User: A phenylalanine on a strand of bacterial single-stranded DNA-binding protein lies under the third helix of a 79-residue minibinder.

The target is: MSSLNRVILIGRLVRDPELRTTNTGKSVVEFSIAVDKRFKPQDPSQPTADFFRCKAWDKTAEFVSNYLSKGRLAAVEGRIETRKFVDKEGNNREIFEIVADSVQGLDRPRDDAPGNAGGGQSYGGGGGRPAGGAAPSPDEYDPFADE

The starting binder is: SKMERLFGKFSAIQRIERAEEAAAALLAWMAEGERLLAEFANSKGEGEALDYDMYLYRFEELVRLGKRELRAKRRREAQ

Modelled complex:
């Protein structure tokens, strides 16, 4: 073989992986890995991590979907491939995907007690009321009080 | 993008000294972010899936940071 294509990443899953089955009966999962930037941007509107689209097949896909979840630290090893498609607007597009040969969980499974630092909180909660004053009335509500 | 402009506004919330005002601003900022993410999710195609993941991840980071800083402001005011 006169070519080499190998990628190794350690990062965190951005969302819970979603397993699906192709028309031919193969299991597939697509997931994203966030890898912290070595040098963080000074512009606060810019992300502090790089994001990589990953794909896994069959047994690897089932492992990812069954044993990994949002926020889990994972090692992904495989190869980077290009994929072309036509988007909704009819434009030709090209994306990179890492096709994983191996995925390993590197931290313990997430507990059901999410915190501010680690949990996947619902962003739709709270209701939008401001924090109460010094002597809040019974109908005032602070959505941040029960963090 | 709209999400990037939202993220750029976060520092103004951090600079609010009164906890009550900071909480109101953070809540409004979070509500806008949720709306923009939902709008993006409803309109995105396959080519934008990674962008959505990036925006979701960054949004969640800033929410956690904002809540942590708000708690610190409240603690200082209680002294």
């Amino acid at each position: 073989m006169s070519s080499l294509n190998r990628v190794i990443l350690i990062g965190r899953l951005v969302r819970d992986p979603e397993l699906r089955t192709t028309n031919t009966g193969k299991s597939v999962v697509e997931f994203s890995i966030a890898v912290d930037k070595r040098f963080k941007p000074q512009d606060p509107s810019q992300p502090t991590a790089d994001f990589f689209r990953c794909k896994a097949w069959d047994k690897t896909a089932e492992f990812v979907s069954n044993y990994l979840s949002k926020g889990r630290l994972a090692a992904v090893e495989g190869r980077i491939e290009t994929r072309k498609f036509v988007d909704k607007e009819g434009n030709n597009r090209e994306i990179f995907e890492i096709v994983a040969d191996s995925v390993q969980g590197l931290d313990r499974p997430r507990d059901d007690a999410p915190g501010n630092a680690g949990g996947g909180q619902s962003y739709g909660g709270g209701g939008g009321r401001p924090a109460g004053g010094a002597a809040p009335s019974p109908d005032e509500y602070d959505p941040f009080a029960d963090e | 993008s709209k999400m990037e402009r939202l993220f750029g506004k976060f520092s103004a919330i951090q600079r609010i000294e009164r906890a009550e005002e900071a909480a109101a601003a953070l809540l409004a900022w979070m509500a806008e972010g949720e709306r923009l993410l939902a709008e993006f999710a409803n309109s995105k195609g396959e080519g934008e899936a990674l962008d959505y993941d990036m925006y979701l991840y960054r949004f969640e980071e800033l929410v956690r940071l904002g809540k942590r800083e708000l708690r610190a402001k409240r603690r200082r005011e209680a002294q």

How do they meet?

Reply: That phenylalanine is target F51, and binder L50, M54 and Y57 gather around it. Acidic binder side chains pair with nearby target arginines and a lysine, while helices 2 and 3 hold F144 in the target's tail. All structures and outcomes here are model predictions, so experiments might show different effects on binding.

User: What does A24->E do in the binder's second helix?

Reply: It ranks about level with the starting design, which remains the incumbent. Neither alanine nor glutamate keeps a contact with the target here. Binder A23, L26 and M30 lose their packing against target F144, at no evident cost.

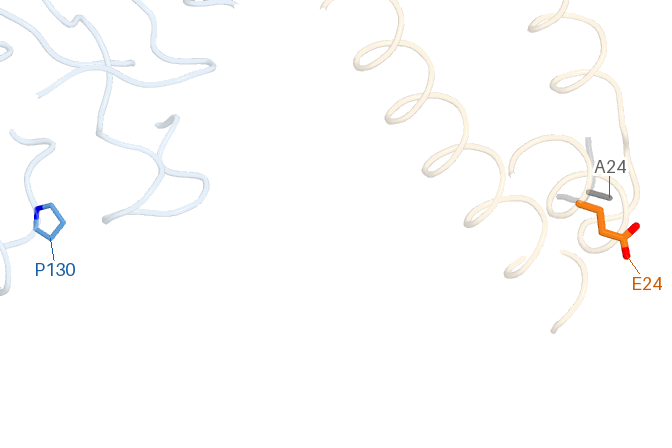
A24->E near target P130, with the old side chain gray, the new one orange and the target blue. Throughout, dashed lines are the polar contacts of just the one model drawn; the text counts only contacts that most of the models share.

User: And R71->Q in helix 3?

Reply: The ranking hardly moves, so arginine stays. Glutamine gives up the salt bridge to target E147 but still rests against that residue, suggesting that this charge pair adds little.

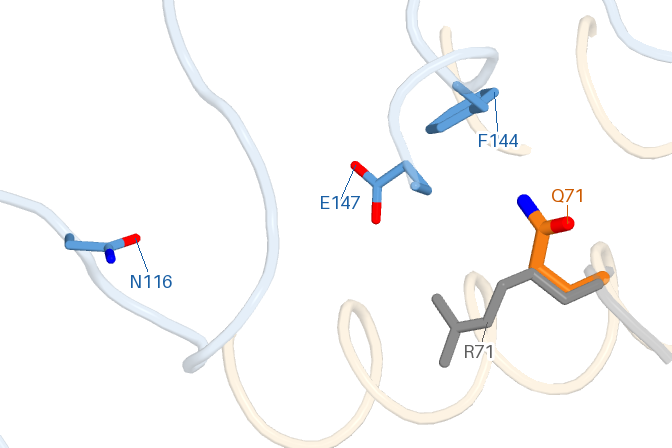
R71->Q with target N116, F144 and E147.

User: How about A49->N + L50->M?

Reply: This variant ranks lower. Asparagine grazes target R53 as alanine does, and methionine lies against target F51, F52 and R53 as leucine does. Binder E46, however, loses its salt bridge to target R53. The local fit may be disturbed, though either swap could be responsible.

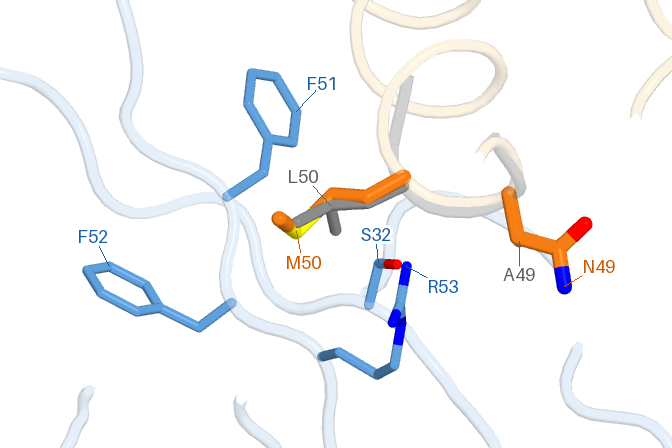
A49->N + L50->M with target S32, F51, F52 and R53.

User: What happens with F59->L + E60->W?

Reply: The pair ranks below the incumbent. Binder F59 and E60 both lean on target Y123, and E60 forms a salt bridge with target K70. Neither replacement holds a contact, the binder shifts, and helix 2 loses some packing on the tail. Removing the charge pair is one plausible cause.

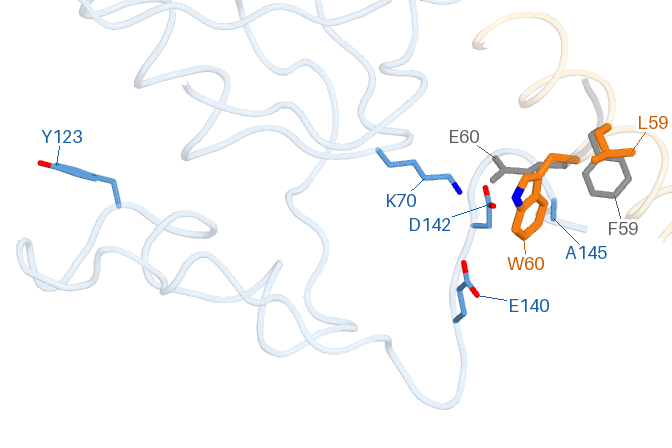
F59->L + E60->W with target K70, Y123 and E140.

User: And E48->D, at the start of helix 3?

Reply: It ranks higher and becomes the incumbent. Aspartate keeps the salt bridge to target R93 with a side chain one carbon shorter. Nearby, target R53 trades binder E46 for binder D53 as its partner, while E46 settles against target R83 and no longer sits close to the like charge of target E97. The shorter acid may let this charged network arrange itself more comfortably.

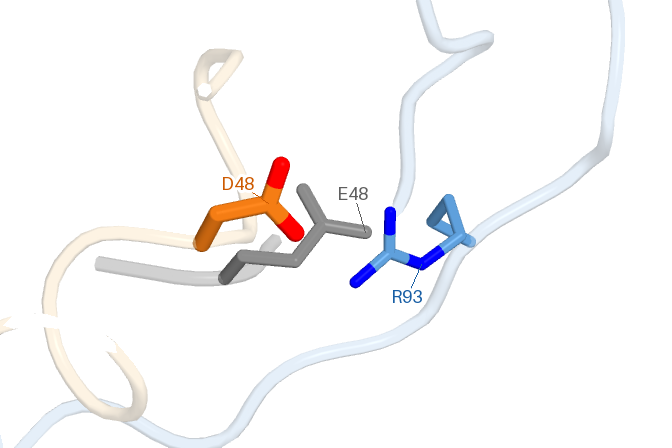
E48->D with target R93.

User: With D48 carried forward, what about S43->E + E60->L?

Reply: That ranks lower. The backbone hydrogen bond from binder S43 to target K88 disappears, and leucine cannot replace glutamate's salt bridge to target K70. The binder also shifts. Both variants that remove E60 fall, which hints that its charge matters, but each includes another swap.

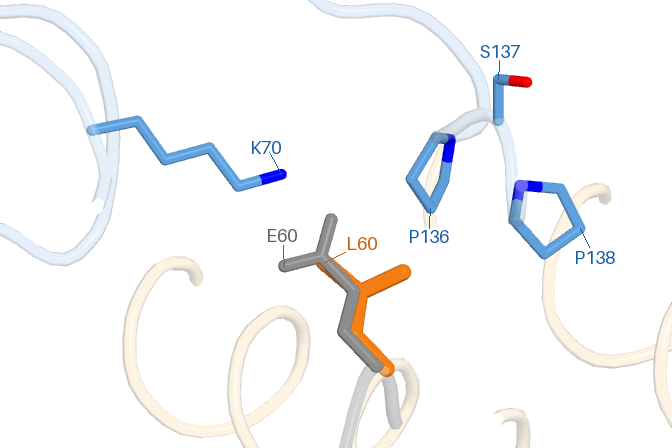
E60->L with target K70, P136, S137 and P138.

User: What does L65->R do?

Reply: It ranks about the same and is not kept. Neither side chain engages the target steadily from this spot on helix 3. Binder R71 loses its bridge to target E147, which again looks dispensable.

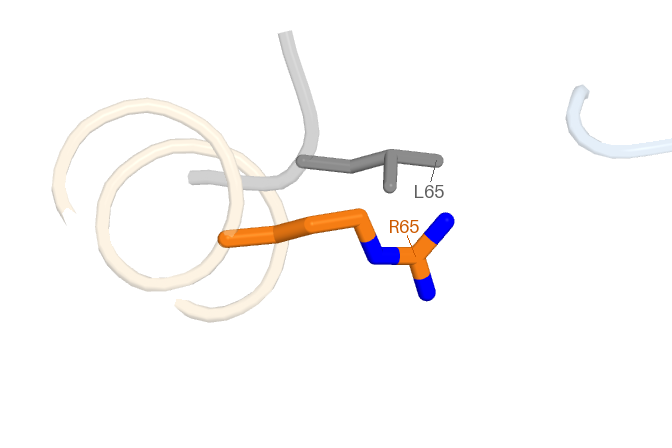
L65->R, with no target residue near enough to draw.

User: And R15->K in the binder's first helix?

Reply: The result is roughly a tie, so the incumbent stands. The swap preserves a positive charge at a position with no lasting target contact. Binder E46 stops packing against target R83 without apparent penalty.

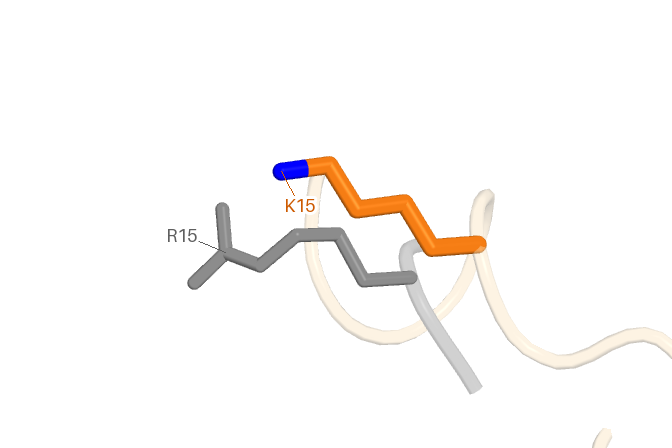
Binder R15->K, with no target residue in drawing range.

User: How does A49->G fare?

Reply: It ranks far lower. Both residues only skim target R53, yet binder D53 loses its bridge to that arginine and binder E46 its packing on target R83. Glycine favors helices much less than alanine, so it may loosen the beginning of helix 3.

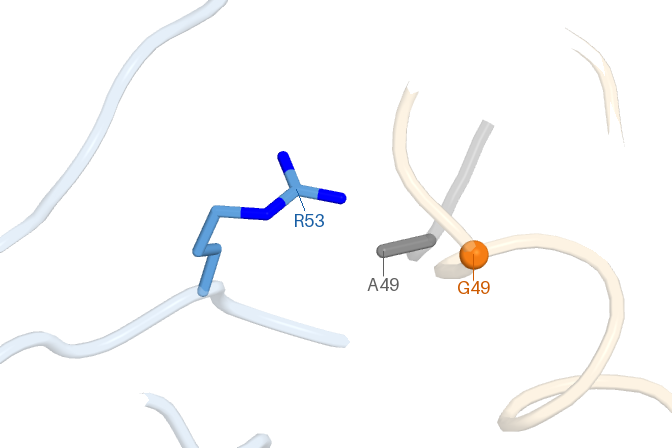
A49->G with target R53.

User: What about G47->N + L56->Y?

Reply: Together they rank much lower. In the incumbent, the binder's loop residue G47 brushes target F85, R93 and I95, and binder L56 rests on target R15. The variant has no reliably predicted placement, so there are no new contacts to show which swap does the damage.

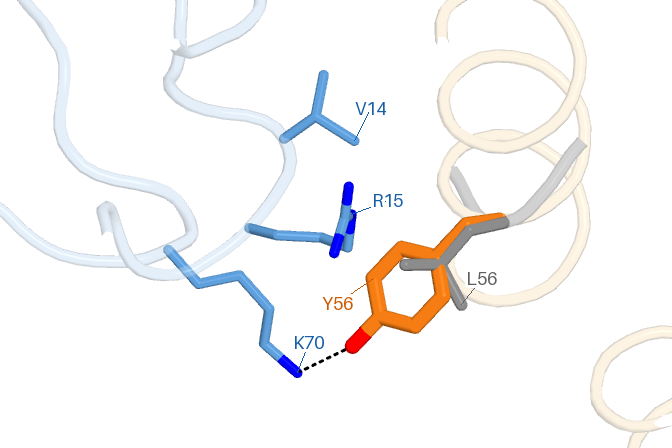
L56->Y with target V14, R15 and K70.

User: And G47->K alone?

Reply: That ranks far below the incumbent. Lysine brings a positive charge beside target R93, binder D48 loses its bridge to that arginine, and binder L50 comes away from target F52. Repulsion probably contributes. The loop may also need glycine's small size and flexibility, which would fit the asparagine variant too.

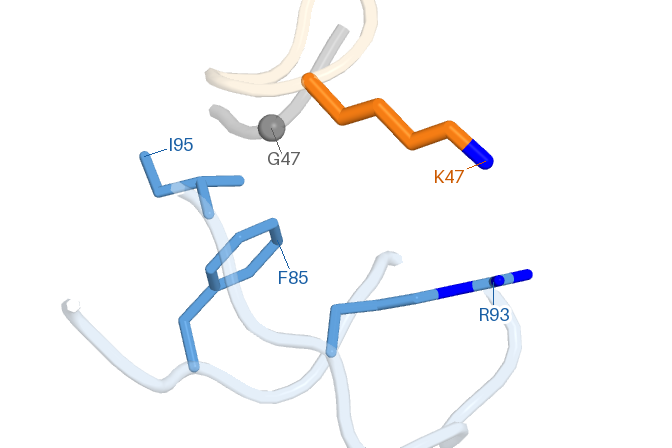
G47->K with target F85, R93 and I95.

User: What comes of E46->F in the same loop?

Reply: A much lower ranking. Glutamate lies against target R83 and F85 and pairs with the arginine's charge, whereas phenylalanine merely grazes target E30. The bridge from binder D53 to target R53 goes as well. An aromatic ring seems a poor substitute for an acid in this arginine-rich patch.

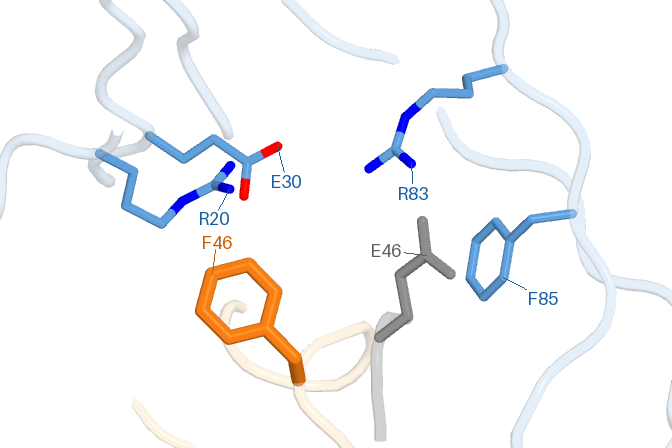
E46->F with target R20, E30, R83 and F85.

User: How about A49->Y + L56->Y?

Reply: This pair ranks far lower. It puts large rings where binder A49 skims target R53 and binder L56 meets target R15, and the binder can no longer be placed with confidence. Crowding is possible. L56->Y appears in both variants with this problem so far, but is not tested alone.

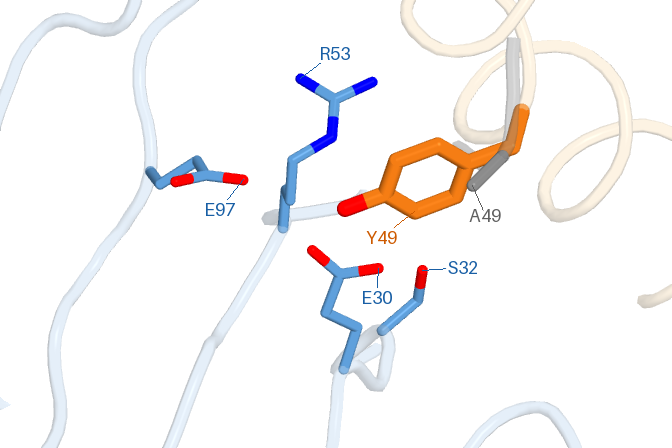
A49->Y with target E30, S32, R53 and E97.

User: And L50->W?

Reply: Tryptophan ranks much lower. Leucine nestles against target F51, F52 and R53, while the variant yields no trustworthy arrangement. The double ring is probably too bulky for a spot where leucine and the slender methionine both keep their contacts.

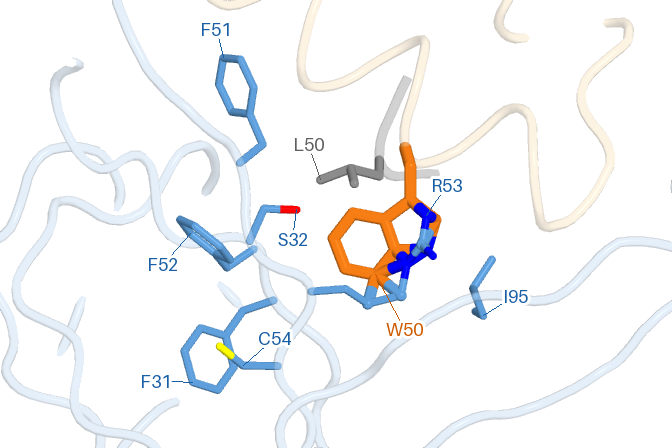
L50->W with target F51, F52, R53 and I95.

User: What does D48->P + L70->F do?

Reply: It drops far down the ranking. At binder position 70, phenylalanine extends leucine's contact with target F144 to Y141, D142 and P143, and binder R71 gains polar links to the tail. Proline, though, forfeits the bridge to target R93, and binder D53 loses target R53. Those losses may outweigh the added tail contacts, but the swaps cannot be separated.

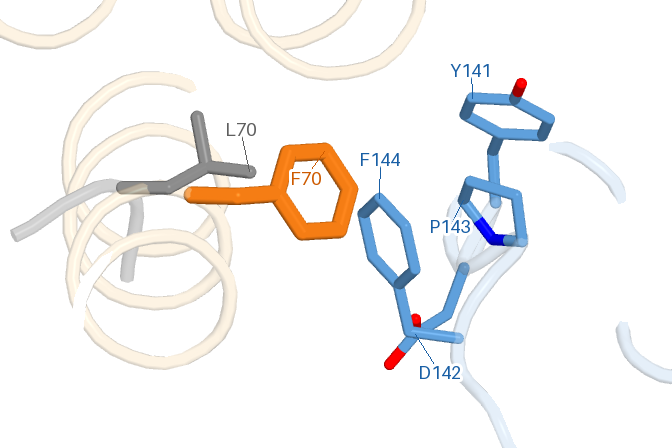
L70->F with target Y141, D142, P143 and F144.

User: And L62->Q, midway along helix 3?

Reply: This one ranks higher and is the new incumbent. Leucine has no stable target contact, but glutamine's amide donates a hydrogen bond to the backbone of target P44. Binder R58 gives up its own bond there and lies against target P47. A polar side chain seems to make better use of this target loop's exposed backbone.

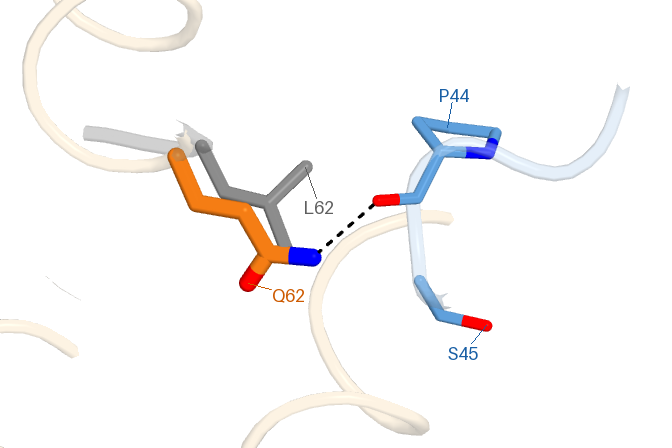
L62->Q with target P44 and S45.

User: On top of D48 and Q62, what about E20->Q + L26->A?

Reply: The variant ranks far lower, with no dependable placement. Binder E20 has no regular target partner, whereas binder L26 touches target F144. Trimming the leucine could weaken that patch or the helix bundle itself, though the pair does not isolate it.

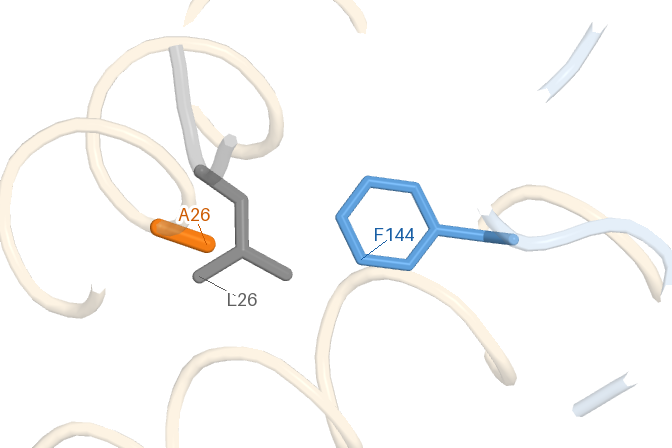
L26->A with target F144, the variant laid onto the earlier design's pose.

User: How does L65->R fare in this background?

Reply: Its rank is essentially unchanged, and leucine stays. Arginine just reaches target P44, where leucine makes no steady contact, and binder A23 slips off target F144. Neither change appears to count for much.

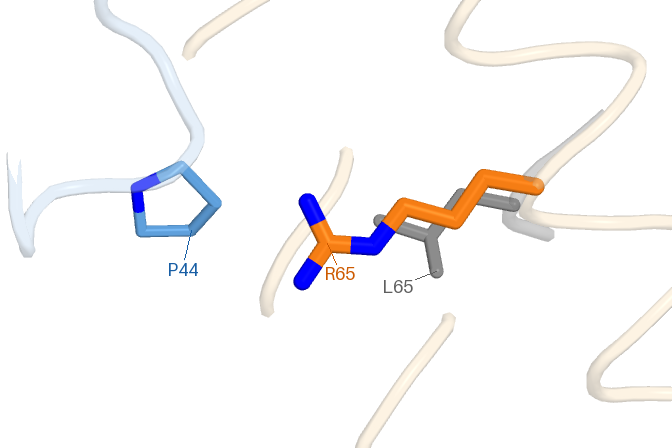
L65->R with target P44.

User: And Q14->I + K44->M?

Reply: The pair ranks higher, and both swaps are kept. In helix 1, isoleucine loses glutamine's faint contact with target P44. In the loop, methionine brushes target K88 as lysine does. The gains lie elsewhere: binder F7 makes a backbone hydrogen bond to target S45, binder F10 meets target P44, and binder S11 hydrogen-bonds to target D43, while some tail contacts lapse. Helix 1 may sit better, or removing a positive charge near target K88 may help, but neither swap can be credited alone.

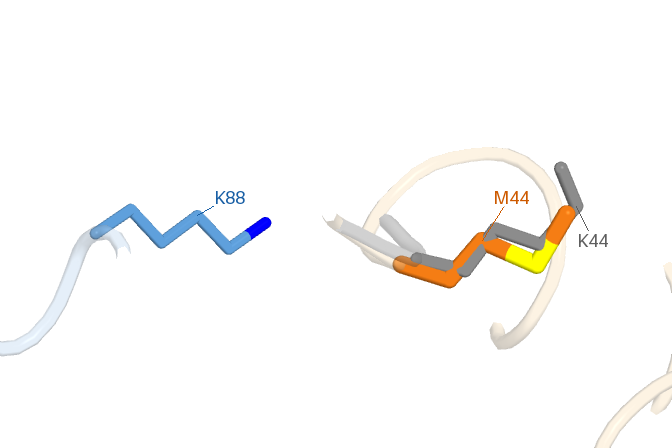
K44->M with target K88.

User: Which design comes out best overall?

Reply: The one carrying Q14->I + K44->M + E48->D + L62->Q. It ranks far higher than the start, and its interface is predicted with confidence.

Its sequence is: SKMERLFGKFSAIIRIERAEEAAAALLAWMAEGERLLAEFANSMGEGDALDYDMYLYRFEEQVRLGKRELRAKRRREAQ

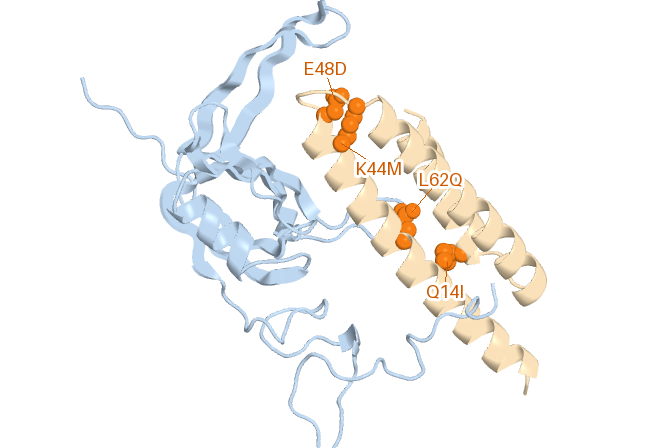
The final complex, with the target pale blue, the binder pale orange and the changed side chains as orange spheres.

User: What does this target want from a binder?

Reply: The predictions favor a hydrophobic center edged with acids. Binder L50, M54 and Y57 cover target F51, with leucine preferred over tryptophan at 50. Around them, binder E46 pairs with target R83, the short D48 with target R93, D53 with target R15 and R53, and E60 with target K70. Binder G47 and A49 are best kept, probably to shape the turn into helix 3.

They also favor a hydrogen-bond donor at binder position 62, which joins helix 1 in holding the target's D43 to S45 loop. Hydrophobic binder L26, L27, M30 and L70 surround target F144, although individual tail contacts often come and go at little cost.

For predicted binding, avoid positive charge beside target R93, an aromatic ring in place of binder E46, and glycine at binder position 49. Paired swaps also caution, less firmly, against proline at binder position 48, tyrosine at 49 or 56, shrinking L26 and removing the acid at 60.